Interviewer: The target is the Asp23/Gls24 family envelope stress response protein from Beutenbergia cavernae.

Target sequence: MPSPASRGRLVVTERALGKVVRHVLRDAPGVATSHAPRVACDIAGDRARIDVDVAIEWPRPAVEVCQAVVDALRSRLPREAGLQPDHIELTVVDVVAPAATATRRVE

Starting nanobody, numbered sequentially along the chain: QVQLQESGGGSVQAGGSLRLSCVASGSVRSILVADWYRQAPGKQRELVAGILSDGSTNYGDFVKGRFTISRDNAKNTVYLQMDSLKPEDTAVYYCAAILLLDSGKALPYWGHGTQVTVSS

Predicted structure:
Amino acid sequence: MPSPASRGRLVVTERALGKVVRHVLRDAPGVATSHAPRVACDIAGDRARIDVDVAIEWPRPAVEVCQAVVDALRSRLPREAGLQPDHIELTVVDVVAPAATATRRVE
Amino acid sequence: QVQLQESGGGSVQAGGSLRLSCVASGSVRSILVADWYRQAPGKQRELVAGILSDGSTNYGDFVKGRFTISRDNAKNTVYLQMDSLKPEDTAVYYCAAILLLDSGKALPYWGHGTQVTVSS
């Protein structure tokens, strides 16, 4: 059978989008990696809605870290997944010190 | 609507003092972490001080004990007391915070900035 690679565009599933988002988070300076982040993605056409839980490494400036993540998602998703992220919401679920072994959930 | 609002900026002579305030308003249950930043024209924004809900603090190296961050939880307010001000402290000062909303979500917010001018 001939390869379809020359004819198609990538169709991105919500699971695949979630993997891209998690990769962005893992690479983001100041995002704690003590546990896997919760990521919820919803695709409608070429648009994506993304809700992310993050934990922040203290004493990094928490809001600046969040903004950098949002900026990275807005920059990378159109190029890497062909999607426009028209809604990104980051929820901070913990603030951890680098030497800490445990964190507290915000609630 | 949820917002952060800075106040207390202004002009002062070198060696003087100012107290900045940052008030979180709207459906806000508490301030989980707050940071003060500053940005002078043509320079990158830099961290001045941060405070956690448990009262733990962090300061930028340039502060050298001259500034003190504090909080009043009953008023959802964070303060920056700035003493021994120098002309190089001239900048727009921004409050930024992670706010725990009445919804139960903790979300990031920026204030609008307040100008601090220190003359020699």

Designer: All structures and changes in binding here are predicted, not measured.

Interviewer: How would L52N, in the binder's CDR2, change the interaction with the target?

Designer: It is predicted to strengthen it. Leucine rests against the target's W58 and V95, whereas asparagine keeps only W58. Elsewhere, the binder's K105 gains contact with the target's T91. A smaller, polar residue may suit this spot, though the contacts don't clearly explain the gain. This variant becomes the template.

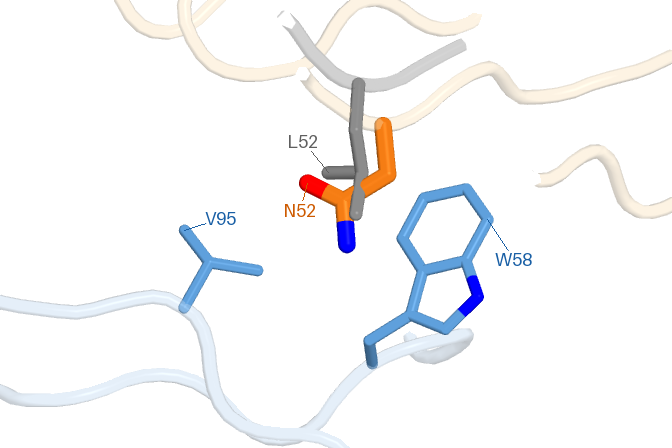
L52N beside the target's W58 and V95, with the old side chain gray, the new one orange and target residues blue. Only one of the repeated predictions is pictured each time, with dashes for its possible hydrogen bonds; the description keeps to bonds found in a majority of the models.

Interviewer: Briefly, how does K105Y, in CDR3, change binding?

Designer: It erodes predicted binding. Lysine forms a salt bridge with the target's E89 and lies against T91, both on a strand. Tyrosine only grazes E89, so the missing charge pair is the likely cost.

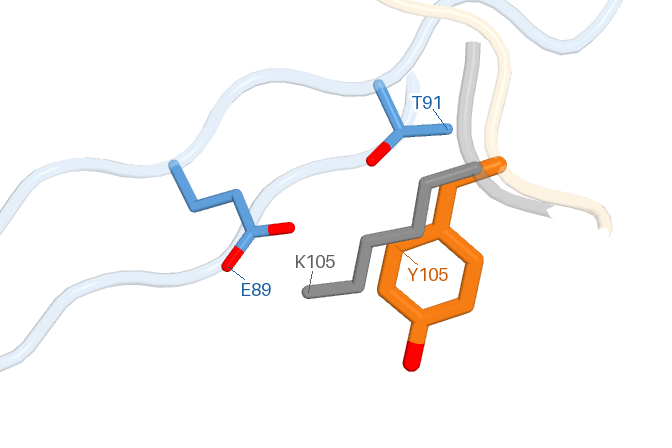
K105Y with the target's E89 and T91.

Interviewer: How does Y109N, also in CDR3, compare with the template?

Designer: It probably matches it. Both side chains only brush the target's V63, so the ring seems to contribute little. The template keeps tyrosine.

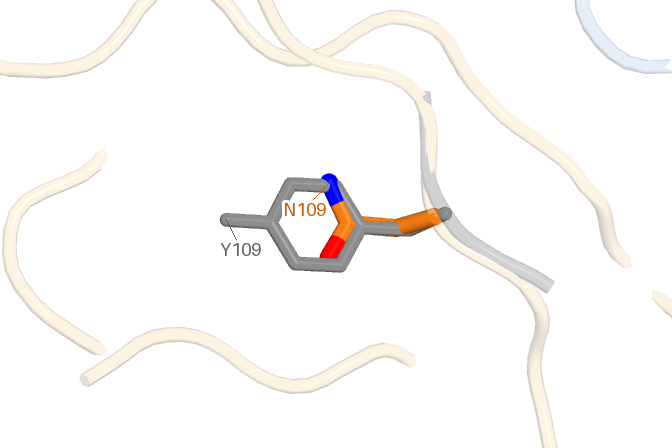
Y109N, with no target residue near enough to draw.

Interviewer: I only have budget for variants that improve binding. Does K105H qualify?

Designer: It doesn't; predicted binding goes down. Histidine makes no lasting contact with the target, and the binder's L107 also loses touch with the target's E89. Histidine is shorter than lysine and mostly neutral, which again suggests that this position needs a positive charge within reach of E89.

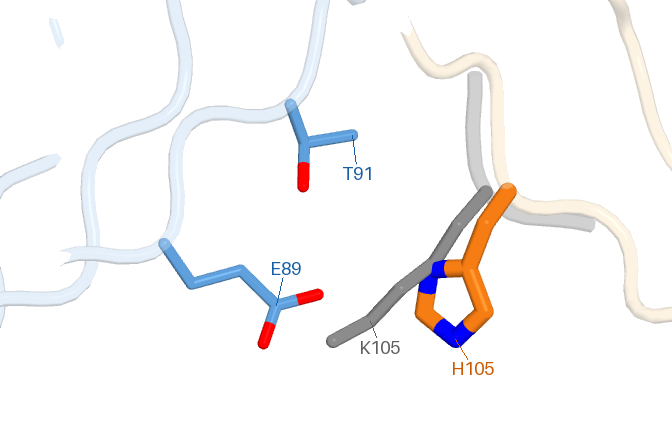
K105H with the target's E89 and T91.

Interviewer: Up, down or flat: how does D35S, in CDR1, affect binding?

Designer: Down, in the prediction. Aspartate sits against the target's P61 and hydrogen bonds to the backbone of A62, where a helix begins. Serine holds neither contact, and some packing shifts elsewhere. The first turn of a helix has free backbone NH groups that suit a carboxylate, and serine is probably too short to reach them.

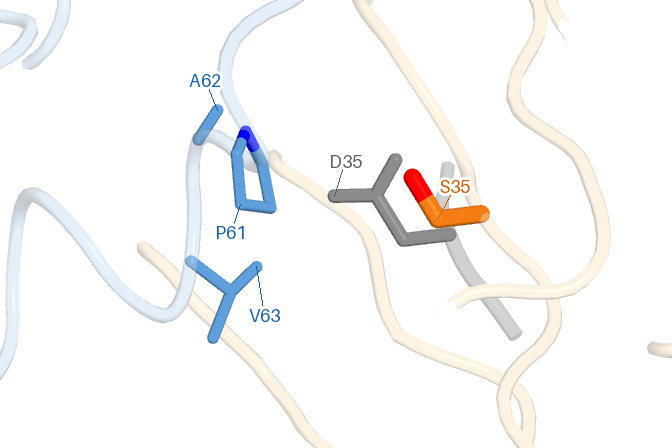
D35S with the target's P61, A62 and V63.

Interviewer: What would L107G, in CDR3, do to the interaction?

Designer: It likely wouldn't change it. Leucine lies across the target's E89 and T91, while glycine just skims L90. Losing that packing costs little, perhaps because a hydrocarbon side chain gains little from those two polar residues. Leucine stays in the template.

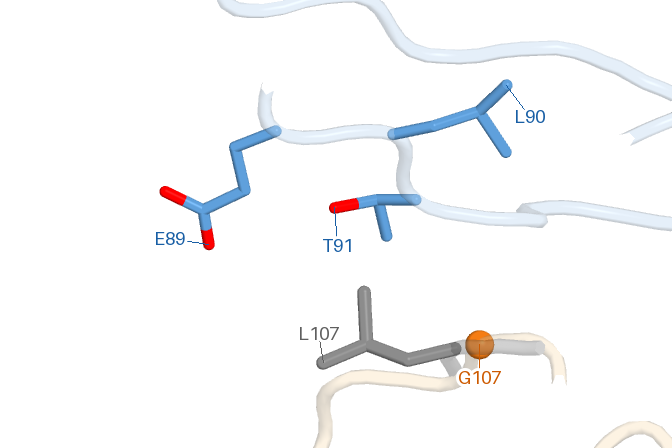
L107G with the target's E89, L90 and T91.

Interviewer: What does L107H do to binding?

Designer: It boosts computed binding. Histidine keeps leucine's contacts with the target's E89 and T91 and adds a hydrogen bond to the backbone of L90. A ring that can both pack and hydrogen bond seems better suited to this polar stretch of strand. The template now carries L52N+L107H.

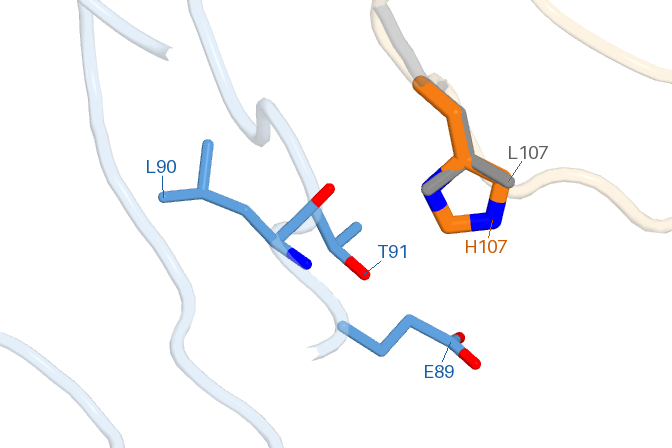
L107H with the target's E89, L90 and T91.

Interviewer: Evaluate G50Y, in CDR2, against that template.

Designer: It is predicted to underperform by a wide margin. Glycine hardly meets the target's W58, whereas tyrosine spreads along the loop from W58 to P61 and hydrogen bonds to the backbone of P59. But the binder's D35 loses its bond to the target's A62, and the binder's V33 and Y37 come away from the target's W58 and P61, respectively. The ring probably wedges the surfaces apart, displacing contacts worth more than those it adds.

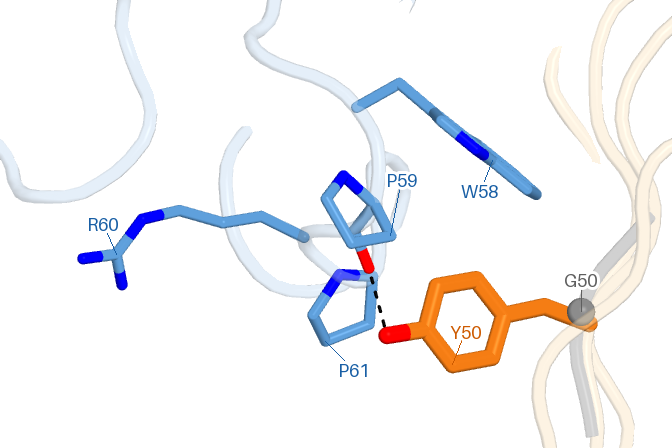
G50Y with the target's W58, P59, R60 and P61.

Interviewer: Does H107Y earn a place in my budget?

Designer: It doesn't; predicted binding is flat. Tyrosine still covers the target's E89 and T91, but hydrogen bonds to E89 instead of the L90 backbone. One polar ring with a hydrogen bond appears about as good as the other, and the template keeps histidine.

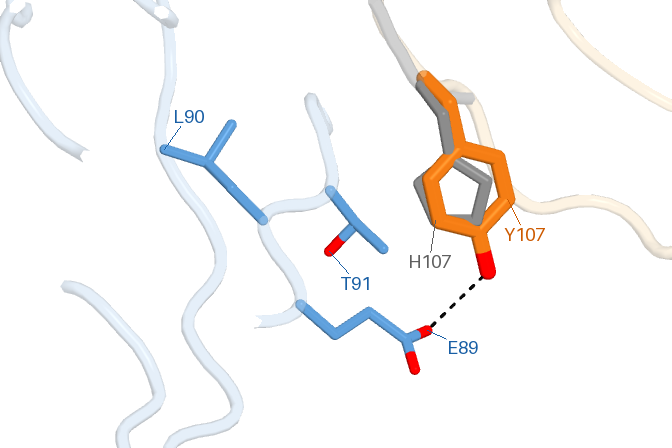
H107Y with the target's E89, L90 and T91.

Interviewer: Is A106N, in CDR3, up, down or flat?

Designer: Down, as modelled. Alanine pairs backbone to backbone with the target's V92 and nestles against it. Asparagine keeps both contacts and adds another hydrogen bond to that backbone. Meanwhile, the binder's H107 trades its bond to the target's L90 for one to T91, and the binder's L32 meets the target's V95. A polar group may be unwelcome beside valine despite the extra bond.

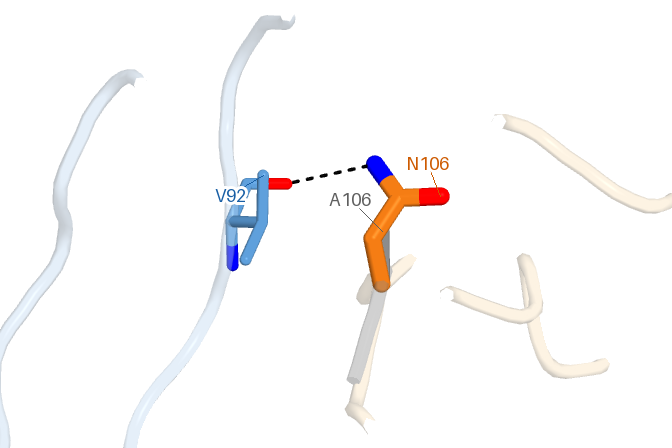
A106N with the target's V92.

Interviewer: How would I51Y, in CDR2, alter the interaction?

Designer: It is expected to weaken it. Neither side chain makes more than glancing contact with the target's W58, yet the binder's V33 and N58 both lose their packing against that tryptophan. The effect looks indirect: the larger ring may disturb how the binder's loops are arranged.

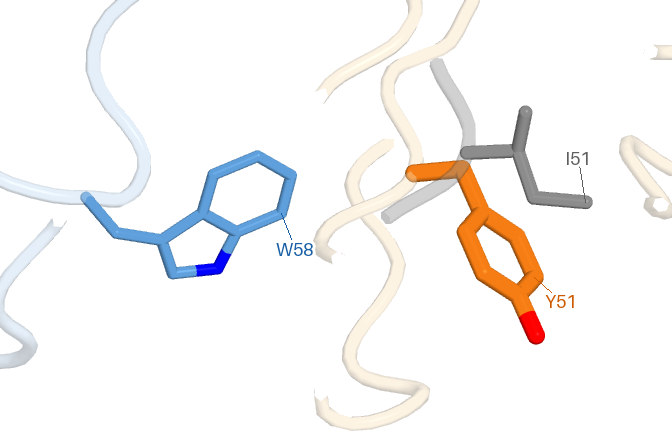
I51Y with the target's W58.

Interviewer: Explain briefly how I98W, in CDR3, changes binding.

Designer: It sharply erodes predicted binding. Isoleucine fits among the target's A62, V63 and V92, a hydrophobic patch where helix meets strand. With tryptophan, the complex has no reliable modelled arrangement, so I can't describe new contacts. The double ring is plausibly too large for the space.

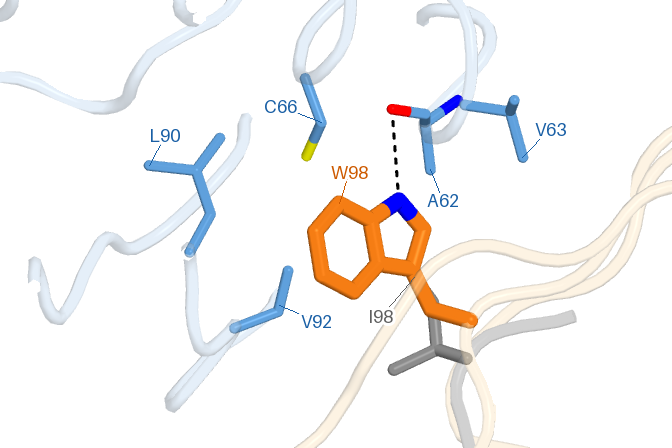
I98W with the target's A62, V63, C66, L90 and V92.

Interviewer: How does D35I measure up to the template?

Designer: It probably falls far short. Aspartate hydrogen bonds to the backbone of the target's A62, which isoleucine's side chain cannot do, and the variant's placement on the target becomes uncertain. Together with serine, this suggests that the position needs an acceptor long enough to reach the helix.

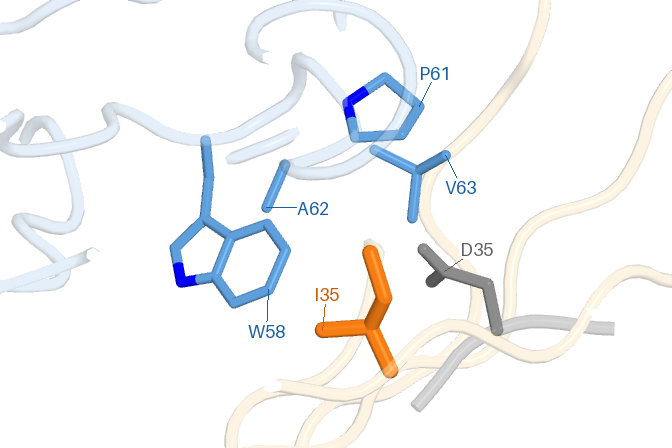
D35I with the target's W58, P61, A62 and V63.

Interviewer: On the same budget, does A106S qualify?

Designer: It doesn't; predicted binding drops steeply. Serine retains alanine's backbone pairing and packing with the target's V92, and the binder's N52 gains contact with the target's V95. These contacts don't account for such a loss. As with asparagine, a polar group beside valine may be costly.

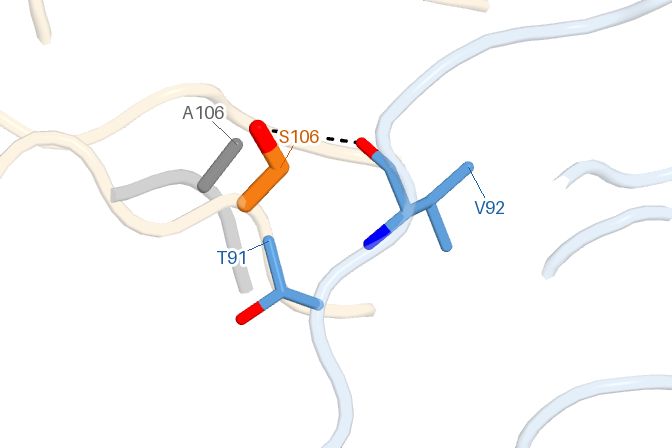
A106S with the target's T91 and V92.

Interviewer: Up, down or flat for Y109F?

Designer: Flat, by prediction. Phenylalanine, like tyrosine, scarcely reaches the target's V63. With neither the hydroxyl nor the ring appearing to matter, this looks like a tolerant position at the edge of the interface. The template is unchanged.

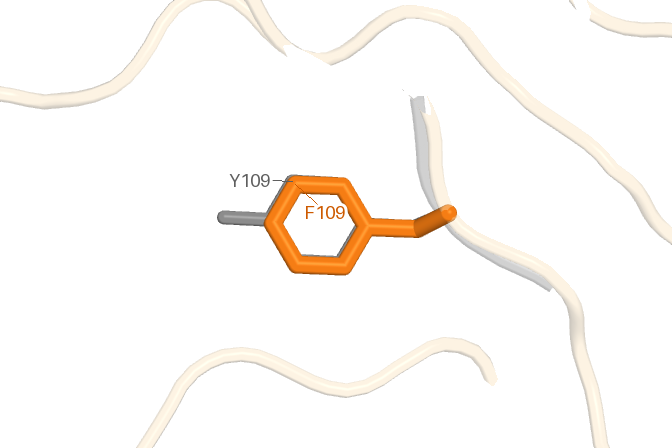
Y109F, with no target residue close enough to show.

Interviewer: What effect would I98Y have on the interaction?

Designer: It is predicted to weaken it greatly. Isoleucine's fit against the target's A62, V63 and V92 gives way to a complex that can't be modelled with confidence. Tyrosine and tryptophan behave alike here, which points to a tight space with no room for a large aromatic ring.

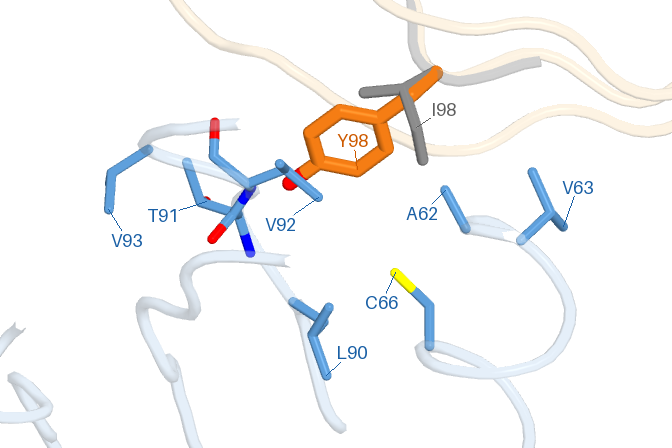
I98Y laid onto the template's pose, with the target's A62, V63, C66, L90, T91, V92 and V93.

Interviewer: In short, how does A106G change binding?

Designer: It leaves predicted binding about as is. Glycine gives up alanine's packing on the target's V92 but keeps the backbone pairing. Some contacts elsewhere lapse, including the bond from the binder's D35 to the target's A62, while the binder's N52 gains the target's V95. Why those losses cost so little is unclear. Position 106 seems to tolerate losing its methyl group better than gaining a polar one. The template keeps alanine.

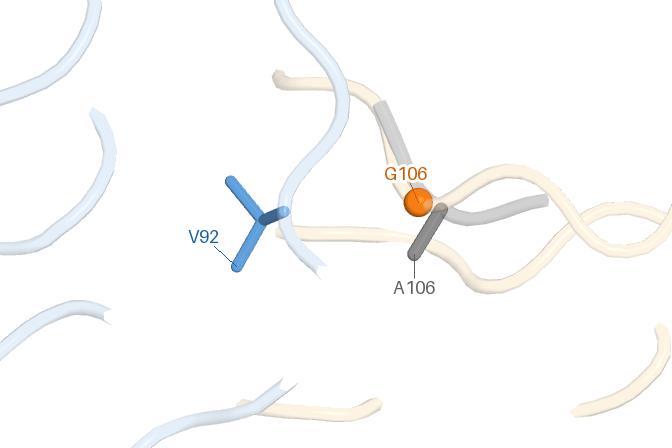
A106G with the target's V92.

Interviewer: Evaluate P108F, in CDR3, against the template.

Designer: It probably outperforms it. Proline contacts the target's V63 and C66. Phenylalanine keeps both and extends to Q67 and V70 on the helix and L90 on the strand, apparently filling a largely hydrophobic surface that proline leaves uncovered.

The binder's D35 and Y37 also gain hydrogen bonds to the backbone of the target's V63 and E64, respectively, and the binder's S56 switches from packing against the target's W58 to hydrogen bonding with it. The binder's N58 comes off that tryptophan, and its I98 off the target's A62. This mutation joins the template.

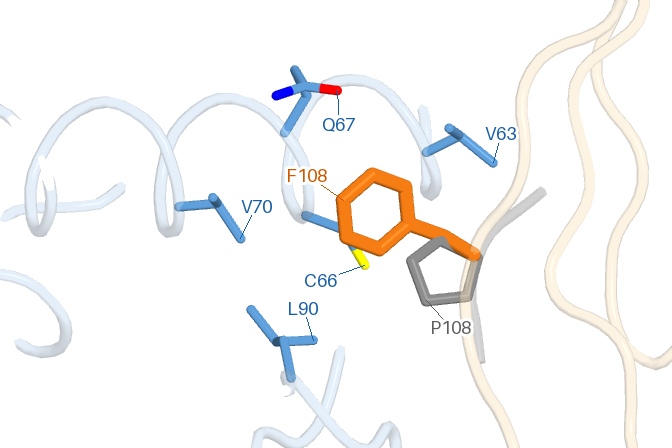
P108F with the target's V63, C66, Q67, V70 and L90.

Interviewer: Which design comes out best overall?

Designer: The one carrying L52N+L107H+P108F. It is predicted to bind far better than the starting nanobody, and its interface is modelled with confidence.

Final sequence: QVQLQESGGGSVQAGGSLRLSCVASGSVRSILVADWYRQAPGKQRELVAGINSDGSTNYGDFVKGRFTISRDNAKNTVYLQMDSLKPEDTAVYYCAAILLLDSGKAHFYWGHGTQVTVSS

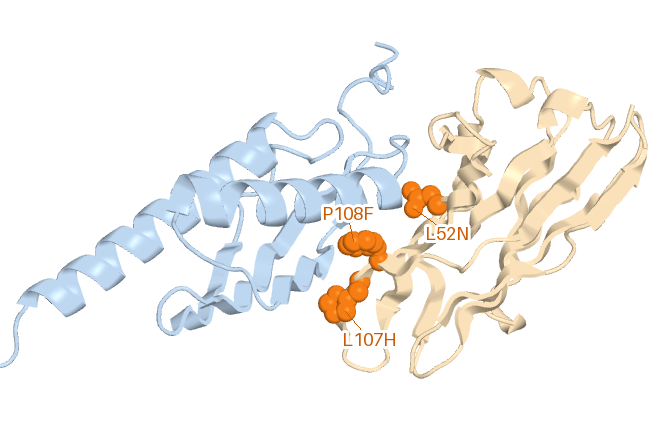
The whole final complex, with the target pale blue, the binder pale orange and side chains that differ from the start as orange spheres.

Interviewer: So what does this target want from a binder?

Designer: The predictions favor a binder that grips the helix and the neighboring strand together. At the start of the helix, they favor aspartate at binder position 35, bonding to the backbone of the target's A62 and V63. Between helix and strand, they favor a compact hydrophobic residue such as isoleucine at binder position 98, and phenylalanine at 108 to reach the target's V70 and L90.

Along the strand, the binder does best with lysine at 105 opposite the target's E89, alanine or glycine at 106 pairing with the target's V92, and histidine or tyrosine at 107 to pack and hydrogen bond. Beside the target's W58, asparagine is preferred to leucine at binder position 52, while the binder's position 109 is forgiving.

On the binder, the predictions argue against large rings at 50, 51 and 98, polar side chains at 106, and giving up D35 or K105. Extra contacts seem to help where there is room for them and the chemistry suits the surface.